# Design review: a minibinder for a Xanthomonadaceae peptidase C39 family protein

This site posed a problem of mixed chemistry: a binder had to cover nonpolar side chains on a loop and a short helix while accommodating charged groups and exposed backbone beside them. The target was a peptidase C39 family protein from Xanthomonadaceae, possibly a single domain of it. All structures and changes in binding described here were computed, not measured.

Target sequence: MLSSVYRPVQSIPTEISGLTGPCGPASVWLVLTRYGIDASPKEVIERCRYTDTIGCYAVCMAEALQHFGLKVRLLTDPDLSPAALEVRSYPSVDTCSALSSSRLLGLLDSSSSVIVSYLDRGEGHFSPLAGARANKLLLPYSPNGEMLKSEFDKRRRSAGILRQAVIARP

Starting binder: MTESEEWVRPQLKVADAVLSDPEKRRRLVATYRKYFRGKGMSEAEAARATDDLVAELEREIRQ

Modelled complex:
């Protein structure tokens, strides 16, 4: 991954990587460390509103990144499911309509980060979007580090996922 | 700022369709009670929070 701006997933503190549902706090950690922002693992877990039962919601990752000083935006499809309902609790997070994966890739540059949401084995999952290579998206916090774009597009449209993504920049 | 408003109106359209159907309404209420229980509320607190939220959605739909 010569173009990856994220630290290796092995660098994620055990306090985060050892959680029952670590992908939200882990993705936030990768974004914060990309920008050299100091935060303790405990702070990241708490600001993501993490619980073992739920993990965390995308809007909570956005609010966490905002708390640490980044400018953020949540992208989502409209819906009444819990992932969209949670958005109503965080009016300070700028929330906008979801974008296609091609449009998300267009947002990647030296200053912007994207965390994406997709279904993985029956559950919601998060990873930073690091880029694309041929017909695959580079997803550092996924089992294989990458996924076919067509498969990602299918999985982000699964019920309850709502094509949610968090955009962050300094 | 206009981008935030773009997603709110479609959400209210979804809410109107769901809340107008008694079966879908009942399933939404059950989902919301589970959501609030997952945030640590008692059964009574979750029921009240759910009722308040549904009432708020219905008010917003009529605006």
């Amino acid at each position: 991954m010569l173009s990856s701006v994220y630290r290796p997933v092995q660098s994620i503190p055990t306090e985060i990587s050892g959680l029952t549902g670590p992908c939200g706090p882990a993705s936030v950690w990768l974004v914060l460390t990309r920008y050299g922002i100091d935060a303790s693992p405990k702070e990241v877990i708490e600001r993501c509103r993490y619980t073992d039962t739920i993990g965390c919601y995308a809007v909570c990752m956005a609010e966490a990144l905002q708390h640490f000083g980044l400018k953020v935006r949540l992208l989502t499809d409209p819906d009444l499911s819990p992932a969209a309902l949670e958005v109503r609790s965080y009016p300070s997070v700028d929330t906008c309509s979801a974008l296609s994966s091609s449009r998300l890739l267009g947002l990647l540059d030296s200053s912007s980060s994207v965390i994406v949401s997709y279904l993985d084995r029956g559950e919601g999952h998060f990873s930073p979007l690091a880029g694309a290579r041929a017909n695959k998206l580079l997803l550092p916090y996924s089992p294989n580090g990458e996924m076919l774009k067509s498969e990602f597009d299918k999985r982000r449209r699964s019920a309850g996922i709502l094509r949610q993504a968090v955009i962050a920049r300094p | 700022m206009t981008e935030s408003e773009e997603w709110v109106r479609p959400q209210l359209k979804v809410a109107d369709a769901v809340l107008s159907d008694p079966e879908k309404r009942r399933r939404l209420v059950a989902t919301y009670r589970k959501y609030f229980r997952g945030k640590g509320m008692s059964e009574a607190e979750a029921a009240r929070a759910t009722d308040d939220l549904v009432a708020e959605l219905e008010r917003e739909i009529r605006q």

The binder had 63 residues in three helices. On helix 1, W7 lay against the target's T76, P78, V87, T95 and C96, while A15 and V18 met its loop residue L80. Helix 2 covered the target's L80, P82 and L85 and paired with its E86, and helix 3 reached its L85 and R88.

## Trial 1: Q11I and A15G

With Q11I and A15G, predicted affinity decreased. Binder Q11 had hydrogen-bonded to the target's D79 backbone, and A15 had touched its L80. The variant could not be placed reliably, so its contacts were unknown. Losing the hydrogen bond or loosening helix 1 with glycine might have contributed.

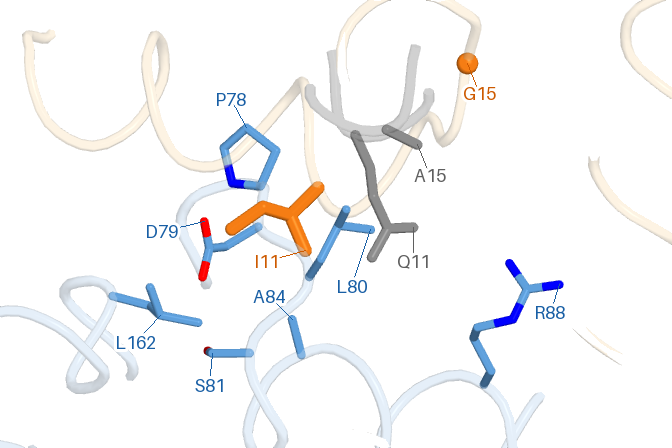
Q11I and A15G, laid onto the earlier design's pose near target P78, D79 and L80, with old side chains gray, new ones orange and target residues blue. Each close-up shows one of several predicted models, with close polar atoms joined by dashes; a bond that most other predictions lack is treated as absent in the text.

## Trial 2: S4M

S4M was predicted to be harmless but brought no gain. The binder lost a backbone hydrogen bond with target T95, and methionine only grazed the target's P91 and V93. A new hydrogen bond from binder Q11 to target R88 may have compensated.

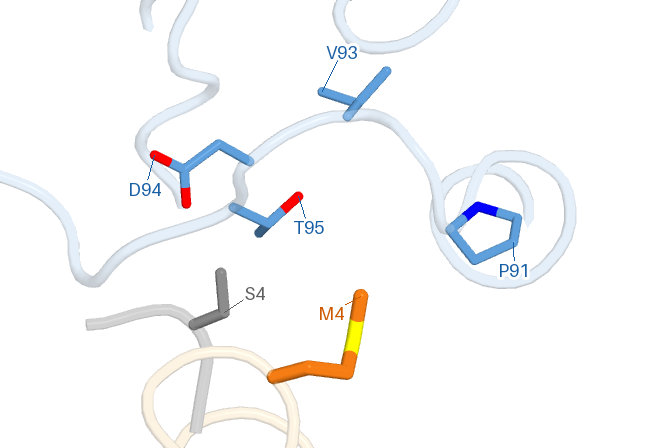
S4M beside target P91, V93, D94 and T95.

## Trial 3: P10A

P10A sharply increased predicted affinity and became the running best. Alanine touched target P78 as proline had, while binder W7 gained contact with target S97. Proline lacks the amide hydrogen that a helix uses for bonding, so alanine plausibly made helix 1 more regular and seated W7 better.

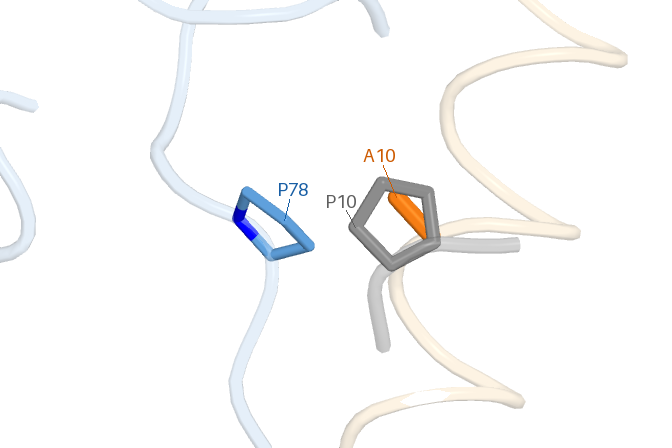
P10A beside target P78.

## Trial 4: S4Y and W7Y

The calculation disfavored S4Y with W7Y. Binder S4 had hydrogen-bonded to target D94 and the T95 backbone, whereas Y4 bonded only to the latter. The smaller ring at position 7 lost tryptophan's hydrogen bond to the target's T76 backbone and its contacts with D77, V87, C96 and S97. Either change could have been costly.

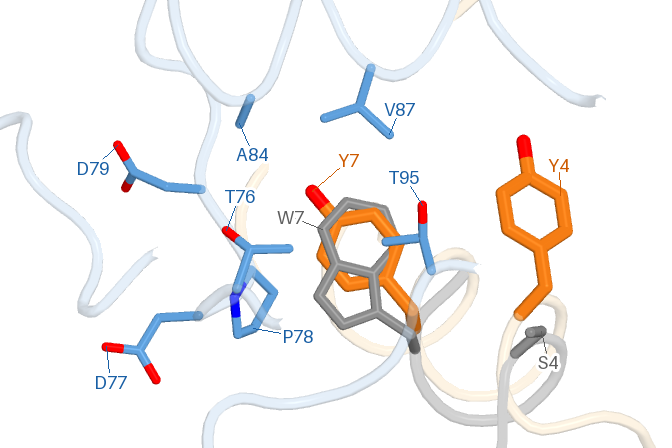
W7Y and S4Y near target T76, P78, V87 and T95.

## Trial 5: A15M and K39V

Computed binding went down steeply with A15M and K39V. Binder M15 still touched target L80, but V14 and Y32 no longer lay against it, which suggested crowding. On helix 2, valine gave up lysine's salt bridge with target E86 and merely brushed target I54.

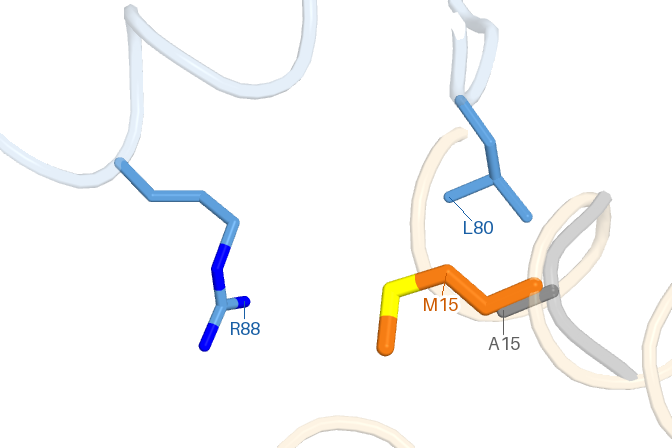
A15M near target L80 and R88.

## Trial 6: E3R and E56F

The predicted effect of E3R with E56F was strongly negative. Both binder glutamates had formed salt bridges, E3 with target R73 and E56 with target R88. Neither replacement could pair with arginine: R3 only skimmed the target's D94 and T95, losing contact with C96, and F56 hardly reached R88. Their separate costs were unresolved.

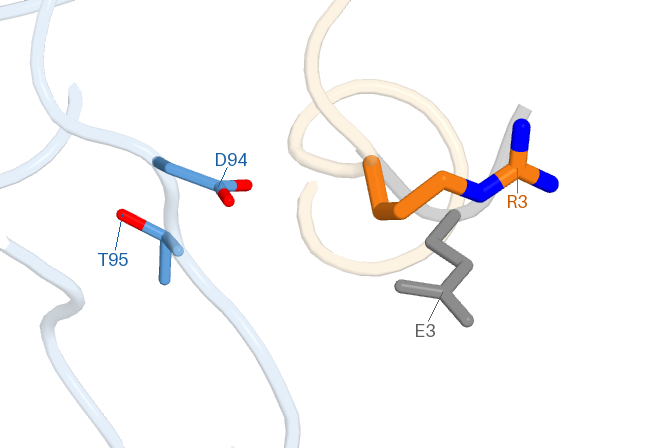
E3R near target D94 and T95, with the old binder laid onto the new pose.

## Trial 7: Q11M and L53S

Q11M with L53S left predicted affinity about level. Binder M11 traded the hydrogen bond to target D79 for glancing contacts, and S53 lost leucine's hold on the target's L85 and R88. Binder L57 moved against R88, perhaps offsetting that loss.

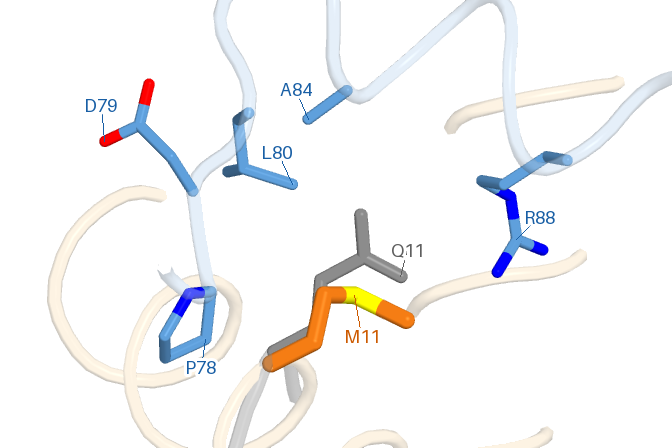
Q11M near target P78, D79, L80 and R88.

## Trial 8: A15V and E60Q

A15V with E60Q was predicted to be very harmful. Binder V15 kept contact with target L80, but neighboring V14 lost it. Neutral Q60 could not keep the salt bridge to target R88, and binder E56 lost its bridge too. Both a branched residue in helix 1 and weaker charge pairing were plausible causes.

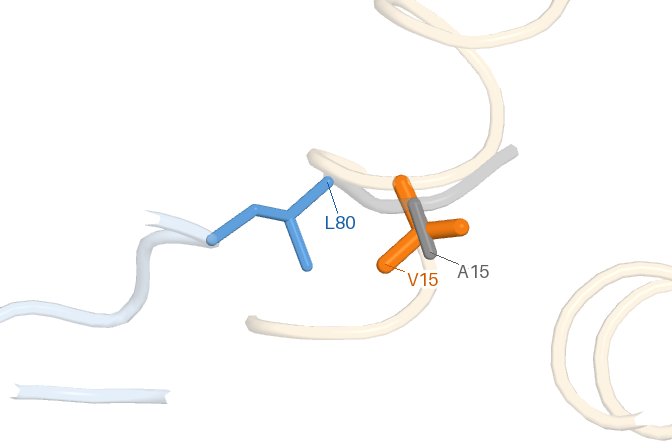
A15V beside target L80.

## Trial 9: Q11V and V14L

Computed binding went up greatly with Q11V and V14L, and the pair joined P10A in the running best. Binder V11 exchanged the hydrogen bond to the target's D79 backbone for contact with P78. Leucine at 14 spanned the target's P78 and L80, where valine had reached only L80. Better nonpolar coverage of this loop apparently outweighed the lost bond and the contacts shed by binder W7 and Y32.

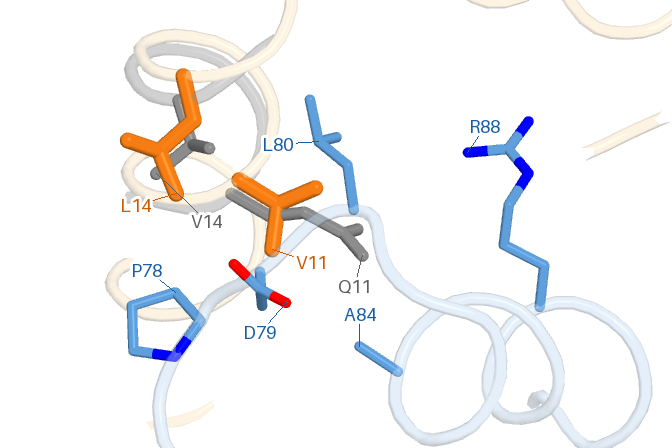
Q11V and V14L near target P78, D79 and L80.

## Trial 10: W7Y and L53W

The calculation strongly disfavored W7Y with L53W. Binder Y7 again lacked the bond to the target's T76 backbone and missed V87 and S97. W53 added target S89 to leucine's contacts, but binder L14 left target P78 and E56 lost its salt bridge. The combined changes in bulk may have shifted the binder.

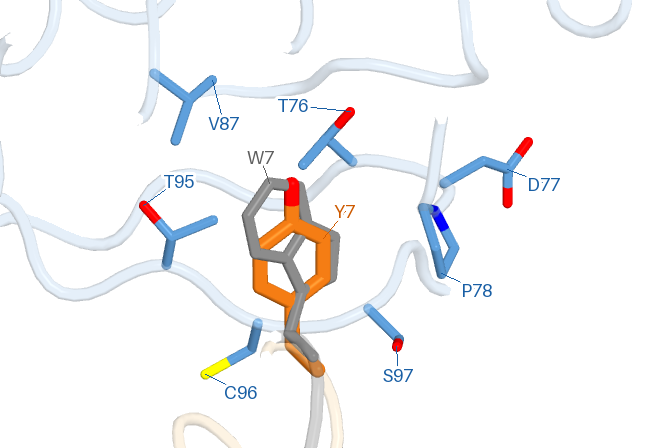
W7Y among target T76, P78, V87, T95, C96 and S97.

## Trial 11: E56I

The predicted effect of E56I was negligible, and it was not kept. Isoleucine scarcely touched target R88, with which glutamate had formed a salt bridge. That bridge seemed dispensable, perhaps because binder E60 paired with the same arginine.

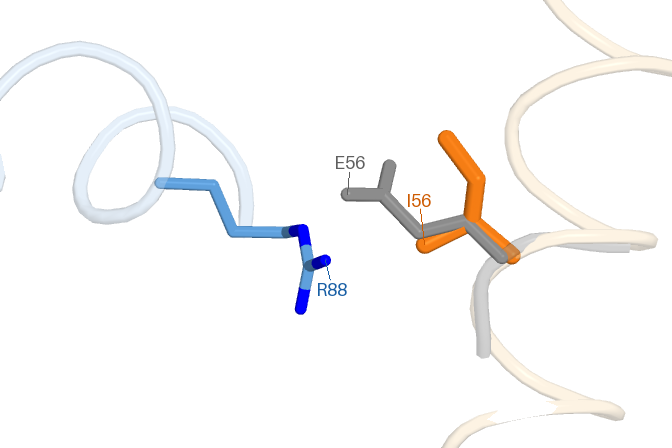
E56I beside target R88.

## Trial 12: A10G and L28V

Predicted affinity fell with A10G and L28V. Both shortened binder side chains drew back from the target's loop, G10 from P78 and V28 from L80. Thinner packing was a likely cause, and glycine may also have made helix 1 less stable.

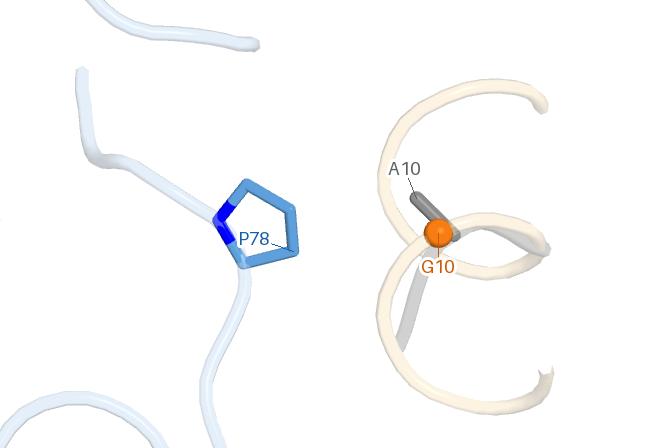
A10G beside target P78.

## Trial 13: V11I

V11I was predicted to be harmful. Binder I11 retained contact with target P78 and also reached D79, so no lost contact explained the result. The extra carbon may have crowded the loop or pressed against the polar aspartate.

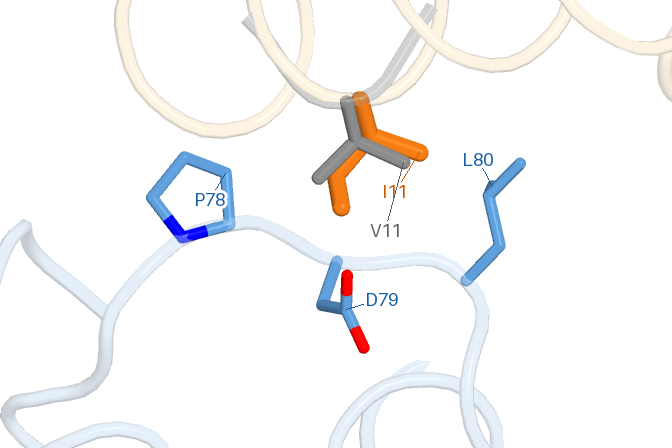
V11I near target P78, D79 and L80.

## Trial 14: W7M

W7M greatly lowered computed binding. Methionine touched only the target's T76 and P78 and lost the hydrogen bond to T76. Binder E3 also lost its salt bridge to target R73, and S4 its bond to the target's T95 backbone. The broad, rigid indole ring seemed to hold this whole end of helix 1 in place.

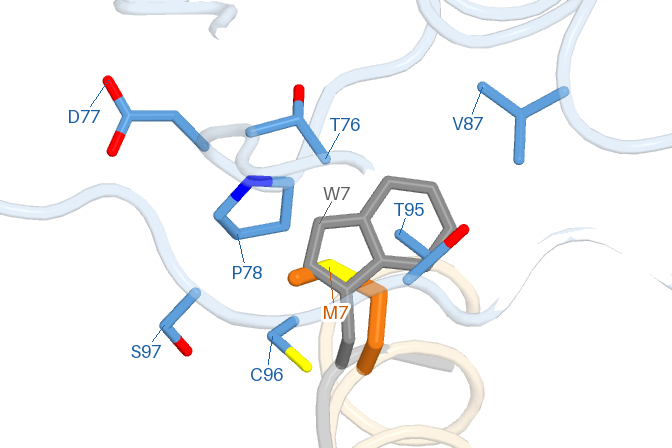
W7M among target T76, P78, V87, T95, C96 and S97.

## Trial 15: W7K

The predicted effect of W7K was severely negative. Of tryptophan's target partners, lysine kept only S97, and binder E3 and S4 again lost their links to target R73 and T95. A slender, charged side chain was probably a poor match for this wide, largely uncharged patch.

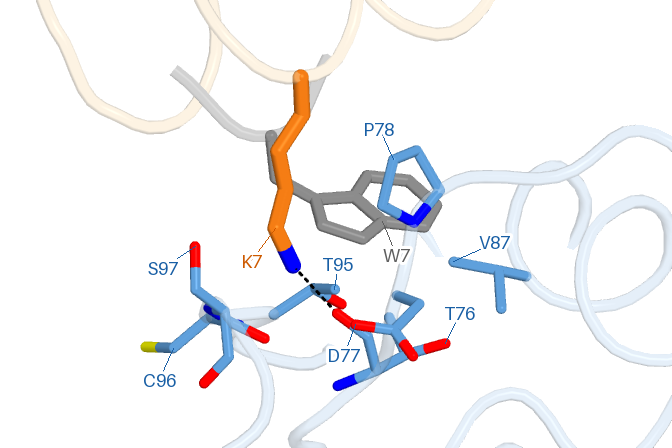
W7K among target T76, P78, V87, T95, C96 and S97.

## Trial 16: W7F and Y35Q

With W7F and Y35Q, predicted affinity decreased sharply. Binder F7 had no side-chain donor for the target's T76 backbone and missed V87 and S97. On helix 2, Q35 stayed against the target's P82 and L85 and bonded to the P82 backbone, but lost tyrosine's contact with Y57 and hydrogen bond to E86. Either loss could have mattered.

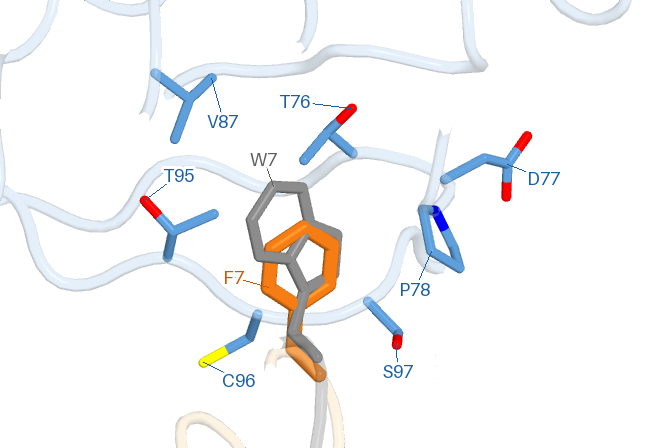
W7F among target T76, P78, V87, T95, C96 and S97.

## Trial 17: L14V

The reversion L14V was disfavored by the calculation. Binder V14 touched target L80 but not P78, and binder Y32's renewed contact with L80 did not make up the difference. This isolated a predicted benefit of leucine, probably its reach across the loop.

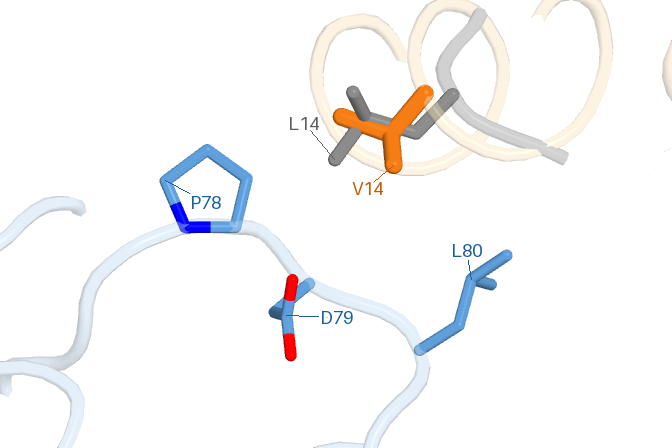
L14V near target P78, D79 and L80.

## Trial 18: A15L

Computed binding went down with A15L. Leucine touched target L80 just as the binder's alanine had, so the contacts did not explain the decline. Limited room was a possibility, consistent with the methionine and valine variants.

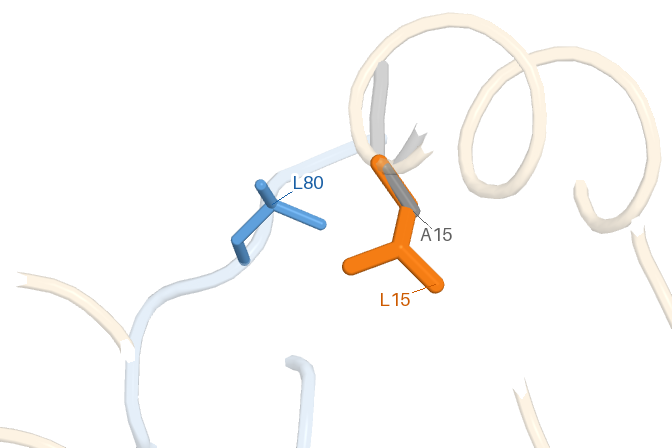
A15L beside target L80.

## The final design

The best design overall came from trial 9 and carried P10A, Q11V and V14L. Its predicted binding was far stronger than the starting binder's, and its interface was modelled with confidence.

Final binder: MTESEEWVRAVLKLADAVLSDPEKRRRLVATYRKYFRGKGMSEAEAARATDDLVAELEREIRQ

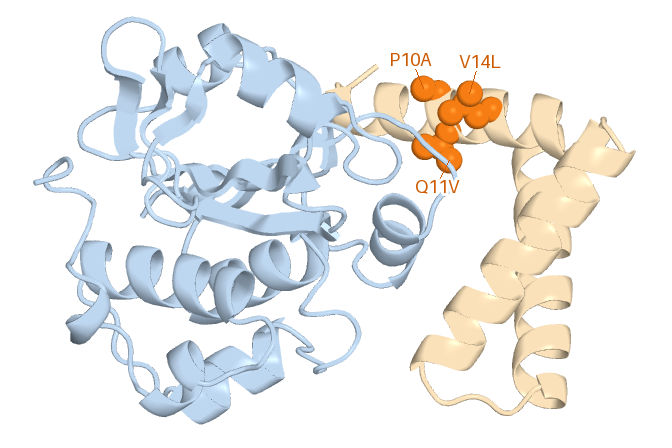
The final complex, with the target pale blue, the binder pale orange and the side chains changed from the start as orange spheres.

## What the predictions favored at this site

The predictions favored tryptophan at binder position 7, spanning the target's T76, P78, V87 and T95 to S97 and hydrogen-bonding to the T76 backbone. Methionine and lysine were each strongly disfavored there, and no variant carrying a smaller aromatic ring matched it.

Around the target's P78 and L80, they favored closely sized nonpolar binder residues: alanine at 10, valine at 11, leucine at 14 and alanine at 15. They argued against proline at 10, extra bulk at 11 or 15, and shortening 14. Glycine in helix 1 appeared only in disfavored pairs.

Evidence elsewhere came mostly from paired changes and was less certain. It supported keeping binder L28 against target L80, Y35 over target P82 and L85, K39 opposite target E86, and glutamates at 3 and 60 opposite target R73 and R88. Binder positions 4, 53 and 56 each accepted a substitution with little predicted effect.